User: Here is a site with a mixed character. Greasy side chains lie next to acidic ones, with a few basic groups close by, so a binder has to bury nonpolar surface without stranding any charge. The target is the molybdopterin synthase sulfur carrier subunit from Acidobacteriota, a small protein that carries sulfur for building the molybdenum cofactor. The binder is a nanobody, numbered sequentially along its chain.

Target sequence: MALVFHIPSPLRVFAEGKAEVILEVPAATMGEALAALWTRHPGLRDRIVTEQGEVRQYVNIFVGDGNIRDLAGLATPVLDGCEIMIVPSVAGGKN

Starting nanobody: QVQLVESGGGSVQAGGSLRLSCVASGDTSDIYIVGWFRQAPGKEREGVAALNIRRGTTYYADSVKGRFTVSLDNAKNTVYLQMNSLKPEDTALYYCAASDLGPSSALNEAFYAYWGQGTQVTVSA

Structure prediction before any mutation:
Amino acid sequence: MALVFHIPSPLRVFAEGKAEVILEVPAATMGEALAALWTRHPGLRDRIVTEQGEVRQYVNIFVGDGNIRDLAGLATPVLDGCEIMIVPSVAGGKN
Amino acid sequence: QVQLVESGGGSVQAGGSLRLSCVASGDTSDIYIVGWFRQAPGKEREGVAALNIRRGTTYYADSVKGRFTVSLDNAKNTVYLQMNSLKPEDTALYYCAASDLGPSSALNEAFYAYWGQGTQVTVSA
Repeated sequence: MALVFHIPSPLRVFAEGKAEVILEVPAATMGEALAALWTRHPGLRDRIVTEQGEVRQYVNIFVGDGNIRDLAGLATPVLDGCEIMIVPSVAGGKN
Repeated sequence: QVQLVESGGGSVQAGGSLRLSCVASGDTSDIYIVGWFRQAPGKEREGVAALNIRRGTTYYADSVKGRFTVSLDNAKNTVYLQMNSLKPEDTALYYCAASDLGPSSALNEAFYAYWGQGTQVTVSA
């Protein structure tokens, strides 16, 4: 099972400079997918979620075209080969 | 910070052609994709075409495939949208946008952080 994370430029310092992180791990939900991401790149966690594990207000997470806030949040299912976009909500454009 | 300026809009008869330009300035080192969006009066903004400038991959809305071509001139820091066989329904305000993300869902405006002010394209019947 492969997951593709797209990392915005301000966060790439926490992901070894990578714009894409590909993880070959089992994950059923976004929450499990993100936990795998923190295991590989621990520095990303605090930039994306709070200490309580909630997605920060200024961060949107998409699976494909779907914002997980419009879905089941961290319980949103993830599938093999899906793309997960980490999108800051304040970037000088329409969001 | 990235600034985008569109140009090349105007009025043309159906069947005609126009080429839009999008000139990027500022720190473009982290930009992965440049997209063109359009908004007709009374309609939601929609993705038209996009180019992943790192991989060379292009994306087109079904309504413009075969008629529009997106391309890059690295030397001029400029992305073009060549619009051929124009139809009245192509009339819209056209925006250039840029993203530091490069997903395969390249026509989703939510992924674009930087936007130009738009250039008007009007196609007469």

What does the starting interface look like?

Reply: Structures and binding changes alike come from a prediction model, not from the lab. In the modelled complex, most of the contact comes from the nanobody's CDR3. Its Leu101, Pro103, Ala110 and Phe111 cover a nonpolar patch on the target built from Pro8, Phe62, Met85 and Val87, along with His6. Around them, the binder's Asp100 bonds to the target's Ser9, Ser104 to Glu83 and Asn108 to Asp65. From CDR2, the binder's Arg55 forms a salt bridge with the target's Glu20.

User: Take a candidate with two CDR3 swaps, Ser104 to His and Ala110 to Tyr. What happens?

Reply: In the parent, Ser104 hydrogen-bonds to the target's Glu83 through both backbone and side chain, while Ala110 sits against the target's Phe62. The pair is strongly disfavored by the calculation. The model no longer places the interface with confidence, so there are no new contacts to read. Both swaps add bulk, which may be the trouble, but the two can't be separated.

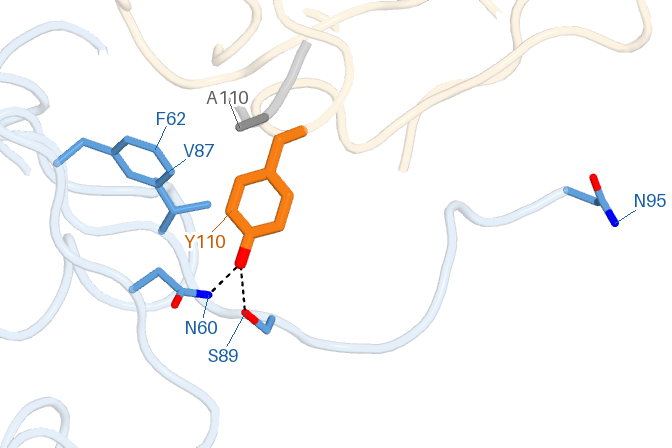
Ala110 to Tyr near the target's Phe62, Val87 and Asn95; the old side chain is gray, the new one orange and the target's residues blue. Each close-up shows one of several predicted models, with close polar atoms joined by dashes; the discussion ignores those that don't recur across predictions.

User: And Asp100 to Glu together with Phe111 to Trp, also in CDR3?

Reply: Asp100 bonds to the target's Ser9 with its side chain and to Arg12 with its backbone. Phe111 lies against the target's Phe62, Met85 and Val87. This candidate is expected to be a much weaker binder, and again the model finds no arrangement it trusts. Both new side chains are larger versions of the old ones, so size is a plausible culprit, though which swap matters more is unknown here.

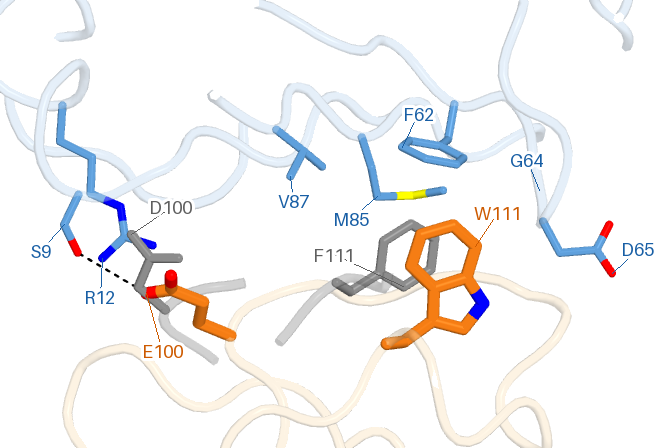
Asp100 to Glu and Phe111 to Trp, with the target's Ser9, Arg12, Phe62, Met85 and Val87.

User: What about Ser104 to Arg alone? It would set a positive charge beside an acid.

Reply: Ser104 is the residue that holds the target's Glu83 by backbone and side chain. By the score, the Arg candidate is far inferior to the parent. The expected salt bridge with Glu83 does form, and the backbone bond survives, but the serine's side-chain hydrogen bond is gone. Perhaps the long side chain costs more in fit than its charge returns.

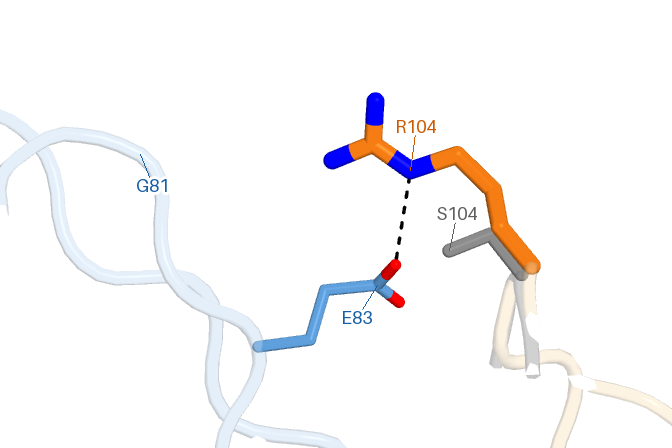
Ser104 to Arg beside the target's Gly81 and Glu83.

User: Move to CDR1, then. What does Tyr32 to Met do?

Reply: Tyr32 rests on the target's Ala19. Replacing it is computed to be favorable, by a plain margin, so Met32 joins the parent. The new side chain makes only light contact with the target's Arg12, Ala19 and Glu20. Those contacts don't account for the gain; a flexible, nonpolar chain may simply suit the small alanine better than a bulky ring.

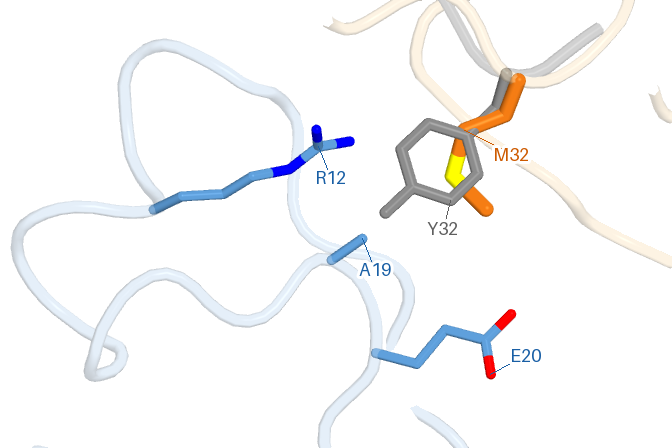
Tyr32 to Met near the target's Arg12, Ala19 and Glu20.

User: Now a candidate that takes Met32 back to Tyr and also changes Phe111 to Leu?

Reply: Met32 makes those light contacts, and Phe111 covers the target's Phe62, Met85 and Val87. The double swap is disfavored by the calculation. Tyr32 settles on the target's Ala19 again, while Leu111 keeps Phe62 and Met85 but loses Val87. Nearby, the binder's Asn108 now bonds to the backbone of the target's Asp65 instead of its side chain. The smaller Leu probably covers less of the patch, but the blame can't be divided between the two swaps.

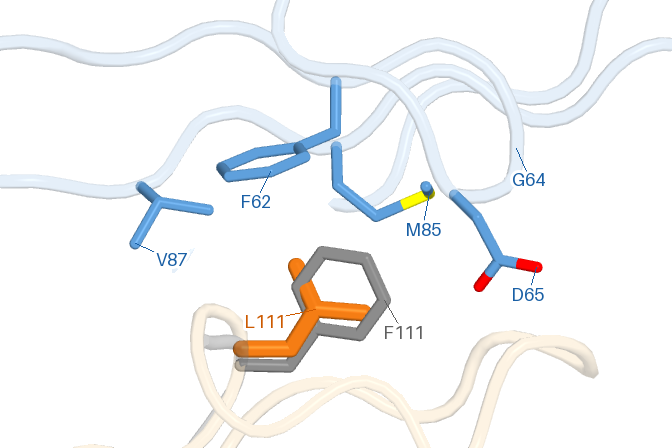
Phe111 to Leu, with the target's Phe62, Asp65, Met85 and Val87.

User: Suppose Phe111 to Leu comes with Ser105 to Phe instead, Met32 staying in place?

Reply: Ser105 only grazes the target's Gly64 and Asp65, and Phe111 has the same contacts as before. This candidate is computed to be highly unfavorable. Phe105 gains contact with the target's Gly64, Asp65 and Glu83, while Leu111 again misses Val87 and Asn108 shifts to the backbone of Asp65. A large aromatic ring beside two acids is a poor chemical match, which may explain part of the loss.

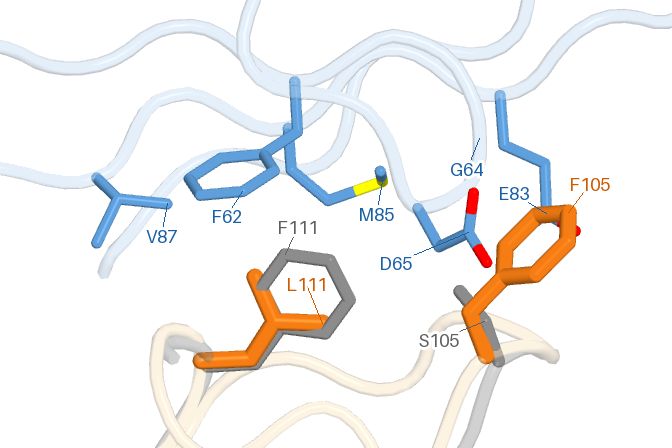
Ser105 to Phe and Phe111 to Leu around the target's Phe62, Gly64, Asp65, Glu83 and Val87.

User: How about Asp30 to Glu in CDR1 with Leu101 to Arg in CDR3?

Reply: Asp30 leans on the target's Ser9, and Leu101 nestles against the target's His6 and Pro8. The calculation ranks the pair far below the parent, with no dependable placement to inspect. Putting a charge where a nonpolar side chain was buried is a likely reason, although the Asp30 swap may contribute.

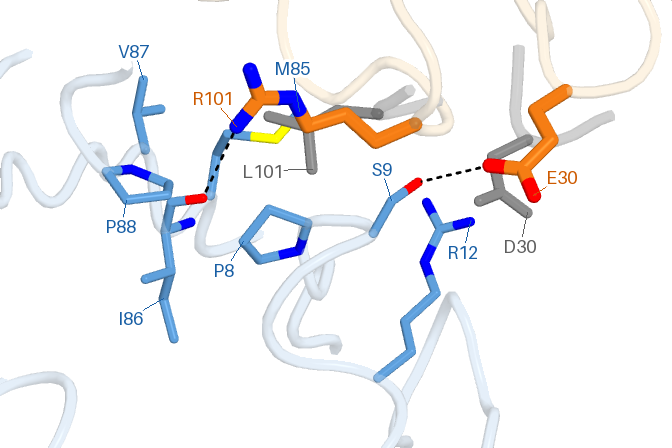
Asp30 to Glu and Leu101 to Arg near the target's Pro8, Ser9, Arg12 and Met85.

User: And Asp100 to Trp with Leu101 to Met?

Reply: Here Asp100 supplies the bonds to the target's Ser9 and Arg12, and Leu101 the contact with His6 and Pro8. The result is expected to be a much weaker binder, and the interface can't be placed reliably. Trp lacks the acid that bonds to Ser9 and is far bulkier, so it is the more obvious suspect, but this candidate doesn't prove it.

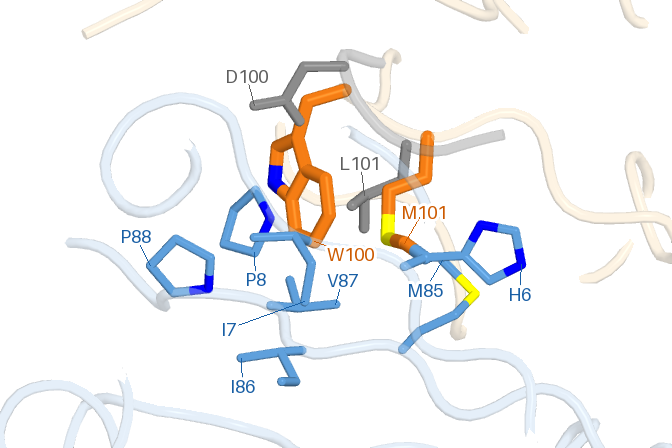
Asp100 to Trp and Leu101 to Met, with the target's His6, Pro8, Met85 and Val87.

User: Then test Asp100 to Glu by itself. The charge stays the same.

Reply: Asp100's side chain bonds to both the backbone and the side chain of the target's Ser9, and its own backbone bonds to Arg12. Even this conservative swap is far inferior by the score. Glu100 keeps only the backbone bond to Arg12; everything with Ser9 disappears. Since the charge is unchanged, the extra length is the likely problem.

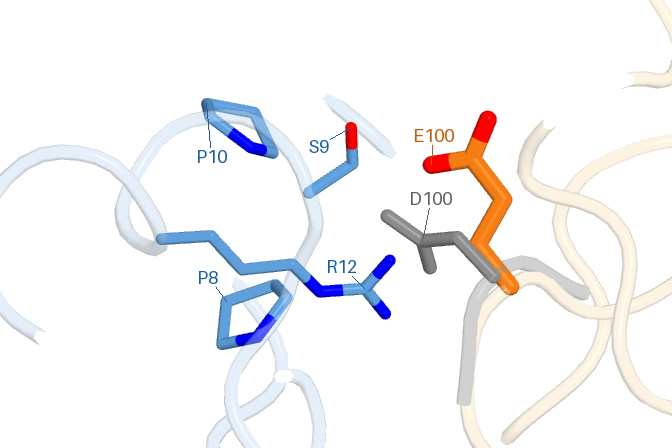
Asp100 to Glu beside the target's Pro8, Ser9 and Arg12.

User: What does Tyr114 to Ser do, near the end of CDR3?

Reply: Tyr114 has no lasting contact with the target. The calculation puts this candidate level with the parent, so the swap is not carried forward. Ser114 doesn't reach the target either, which fits the lack of change.

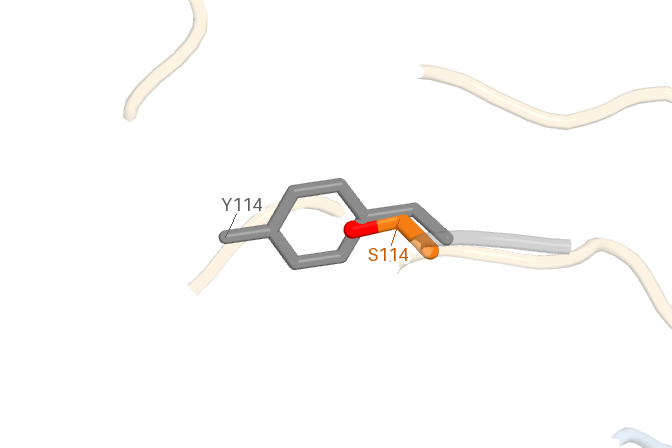
Tyr114 to Ser, with no target residue close enough to be drawn.

User: Consider Ile33 to Thr in CDR1 together with Glu109 to Lys in CDR3.

Reply: Ile33 doesn't contact the target, and Glu109 merely brushes the target's Lys94. The pair is favored by the calculation, plainly so, and both Thr33 and Lys109 enter the parent. Neither new residue holds the target steadily, though the binder's Asp100 now also rests against the target's Pro8. The contacts don't explain the gain, and nothing here shows which swap earns it.

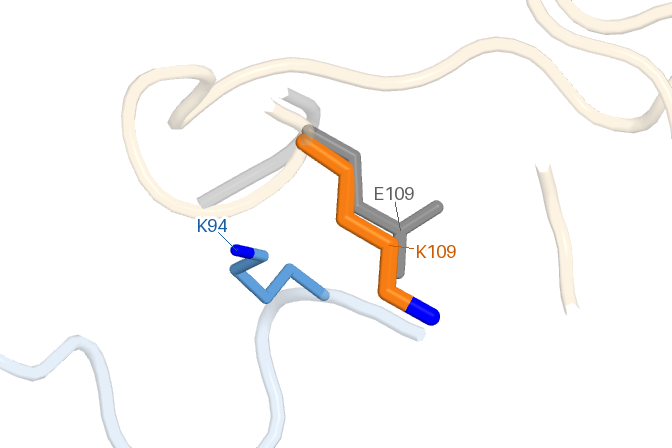
Glu109 to Lys near the target's Lys94.

User: From that parent, what of Gly102 to Arg plus Ser105 to Asn?

Reply: Gly102 lightly touches the target's His6 and Glu20, and Ser105 does the same with Gly64, Asp65 and Met85. Together the swaps are computed to be very unfavorable, even though they add polar contacts: Arg102 forms a salt bridge with Glu20, and Asn105 hydrogen-bonds to Asp65. Meanwhile the binder's Arg55 loses its own salt bridge with Glu20, Pro103 loses His6 and Phe111 loses Val87. The new bonds seem to come at the expense of established ones.

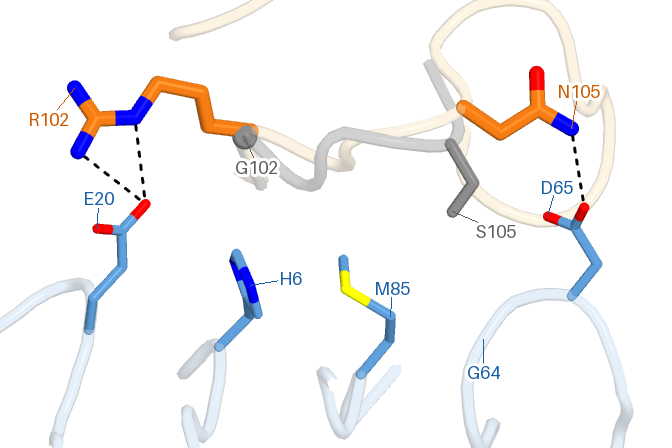
Gly102 to Arg and Ser105 to Asn around the target's His6, Glu20, Asp65 and Met85.

User: Leu101 to Val with Pro103 to Arg?

Reply: Leu101 covers the target's His6, Pro8 and Met85, and Pro103 shares His6 and Met85. By the score this candidate falls far short of the parent, and its pose is too uncertain to read. Arg brings charge to a largely nonpolar spot and Val fills less space than Leu; either could hurt.

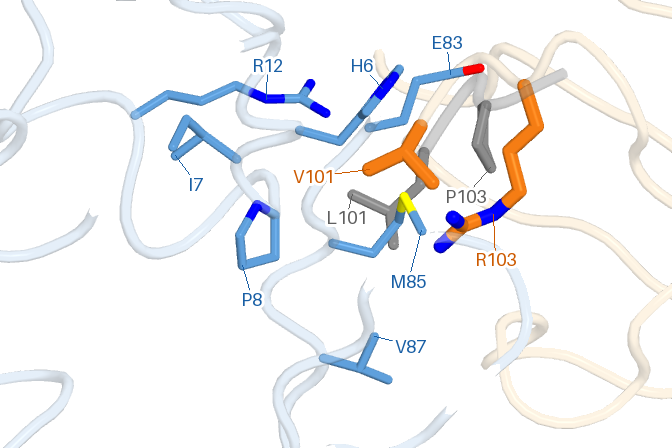
Leu101 to Val and Pro103 to Arg, laid onto the earlier design's pose, with the target's His6, Pro8, Met85 and Val87.

User: Back to Asp100, this time to Val.

Reply: In the current parent, Asp100 touches the target's Pro8 and Ser9, bonds to the backbone of Ser9 with its side chain, and reaches Arg12 through its backbone. Val is strongly disfavored by the calculation, and no trustworthy interface remains. A nonpolar side chain can't make the hydrogen bond to Ser9, which is probably what counts.

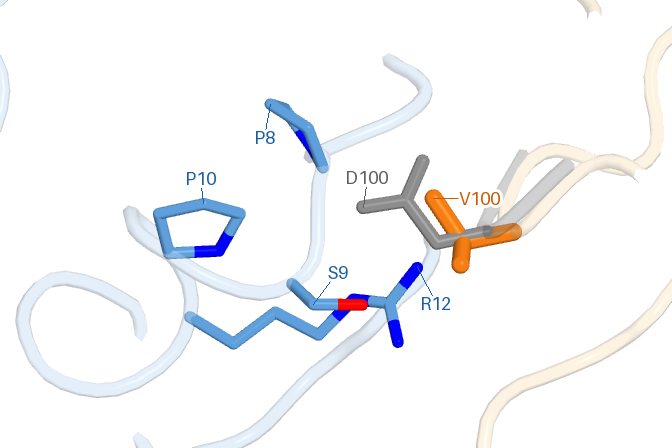
Asp100 to Val near the target's Pro8, Ser9 and Arg12.

User: Would Leu at 100 behave differently, being larger and greasier?

Reply: It replaces the same aspartate, with the same contacts to the target's Pro8, Ser9 and Arg12. Leu100 is also expected to be a much weaker binder, with no reliable placement. Like Val, it lacks the polar group that bonds to Ser9, and its added size doesn't rescue it.

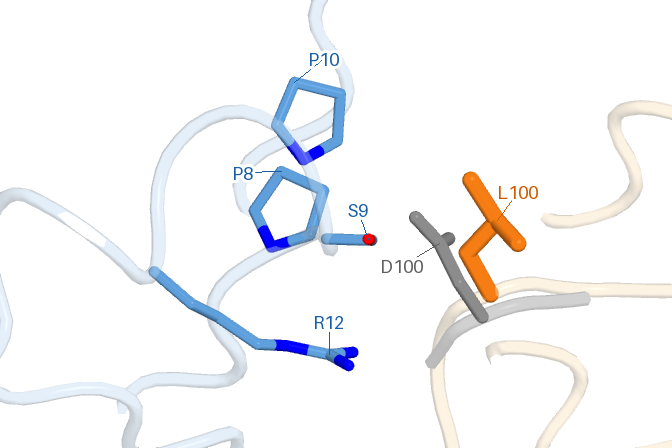
Asp100 to Leu near the target's Pro8, Ser9 and Arg12.

User: Try Ser104 to Asn, a modest polar swap.

Reply: Ser104 still bonds to the target's Glu83 with both backbone and side chain. The Asn candidate is inferior by the score, clearly but not drastically. Asn104 keeps the backbone bond and lies against Glu83, yet the side-chain hydrogen bond is lost. As with Arg, the larger residue doesn't replace what serine does.

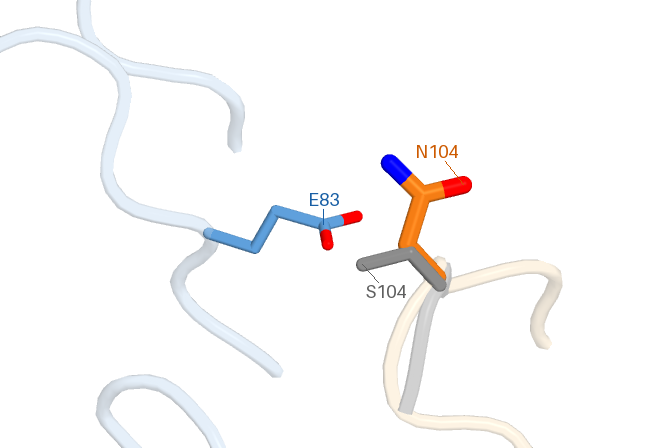
Ser104 to Asn beside the target's Glu83.

User: And Asn108 to Tyr?

Reply: Asn108 hydrogen-bonds to the target's Asp65. Swapping it is computed to be highly unfavorable. Tyr108 spreads over the target's Phe62 and Asp65 but makes no hydrogen bond to the acid. The added aromatic contact apparently doesn't repay that loss.

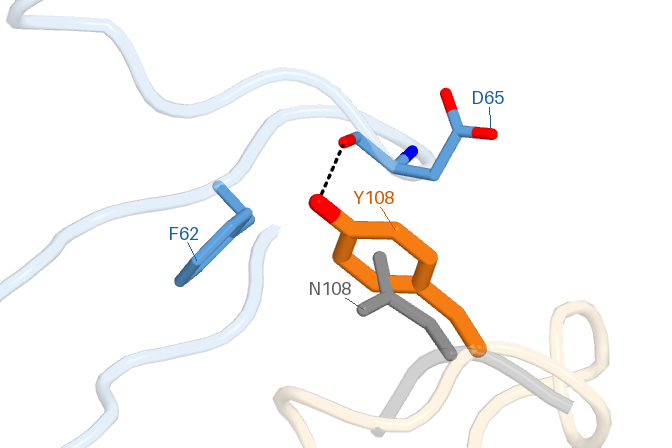
Asn108 to Tyr with the target's Phe62 and Asp65.

User: What about Phe111 to Ile, on its own?

Reply: Phe111 spans the target's Phe62, Met85 and Val87. Ile is disfavored by the calculation, by a plain margin. It keeps only a faint touch on Met85, and the binder's Asp100 loses Pro8 while Asn108 loses its bond to Asp65. A smaller, non-aromatic side chain likely leaves the patch poorly covered.

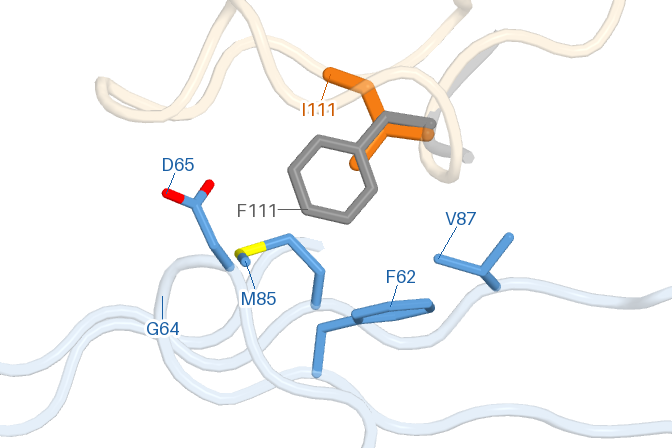
Phe111 to Ile near the target's Phe62, Asp65, Met85 and Val87.

User: Finally, Pro103 to Leu?

Reply: Pro103 sits on the target's His6 and Met85. The Leu candidate is expected to be far weaker than the parent, and the model can't place it with confidence. Leu is nonpolar too, so greasiness alone isn't enough; proline's compact, rigid shape may matter.

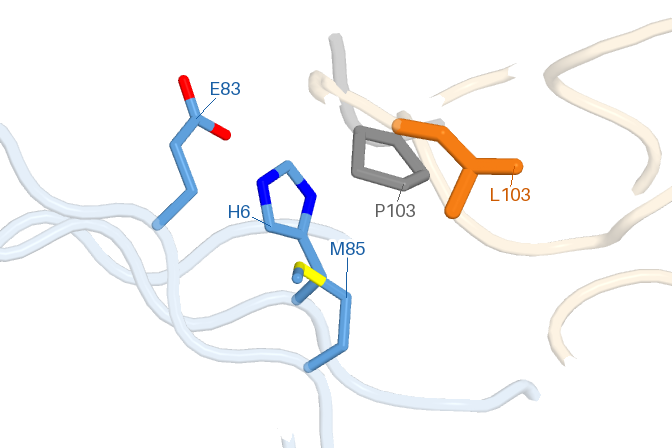
Pro103 to Leu near the target's His6, Glu83 and Met85.

User: So where does the design end up?

Reply: The best design is the parent carrying Tyr32 to Met, Ile33 to Thr and Glu109 to Lys. It is computed to be plainly favorable over the starting nanobody, with a confidently predicted interface.

Final nanobody: QVQLVESGGGSVQAGGSLRLSCVASGDTSDIMTVGWFRQAPGKEREGVAALNIRRGTTYYADSVKGRFTVSLDNAKNTVYLQMNSLKPEDTALYYCAASDLGPSSALNKAFYAYWGQGTQVTVSA

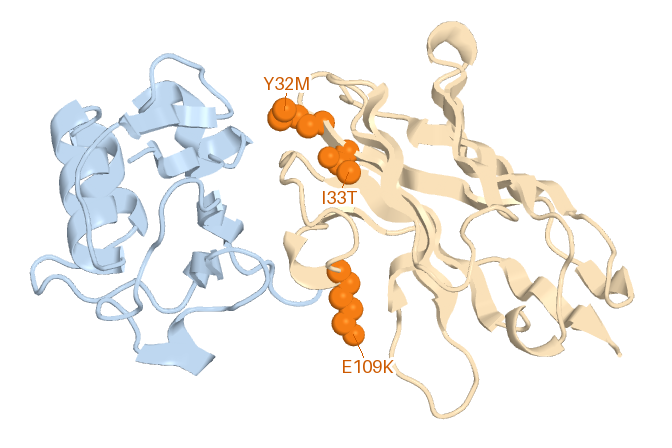
The whole final complex, target pale blue and binder pale orange, with the side chains that differ from the start as orange spheres.

User: What does this target want from a binder?

Reply: The predictions favor a short acid at binder position 100, facing the target's Ser9: Glu, Val and Leu each fail there alone. They favor a small serine at 104 against Glu83, where Arg and Asn both lose ground, and asparagine at 108 to bond with Asp65, where Tyr does badly.

For the nonpolar patch, they favor phenylalanine at 111. Ile is worse alone, and Leu and Trp appear only in losing pairs. Proline suits 103 better than Leu. Leucine at 101 looks valuable, but its replacements were always paired with other swaps, so that lesson is tentative, as is keeping Ala110 and Ser105 small.

At 32, methionine is favored over tyrosine beside Ala19. The benefit of Thr33 and Lys109 belongs to the pair, without a clear contact to explain it. Arg55's salt bridge with Glu20 is worth preserving, though no swap tests it directly.

What to avoid is extra bulk or charge forced into the CDR3 contacts. A new salt bridge or a wider touch doesn't guarantee a better predicted binder, especially when it costs a bond already in place.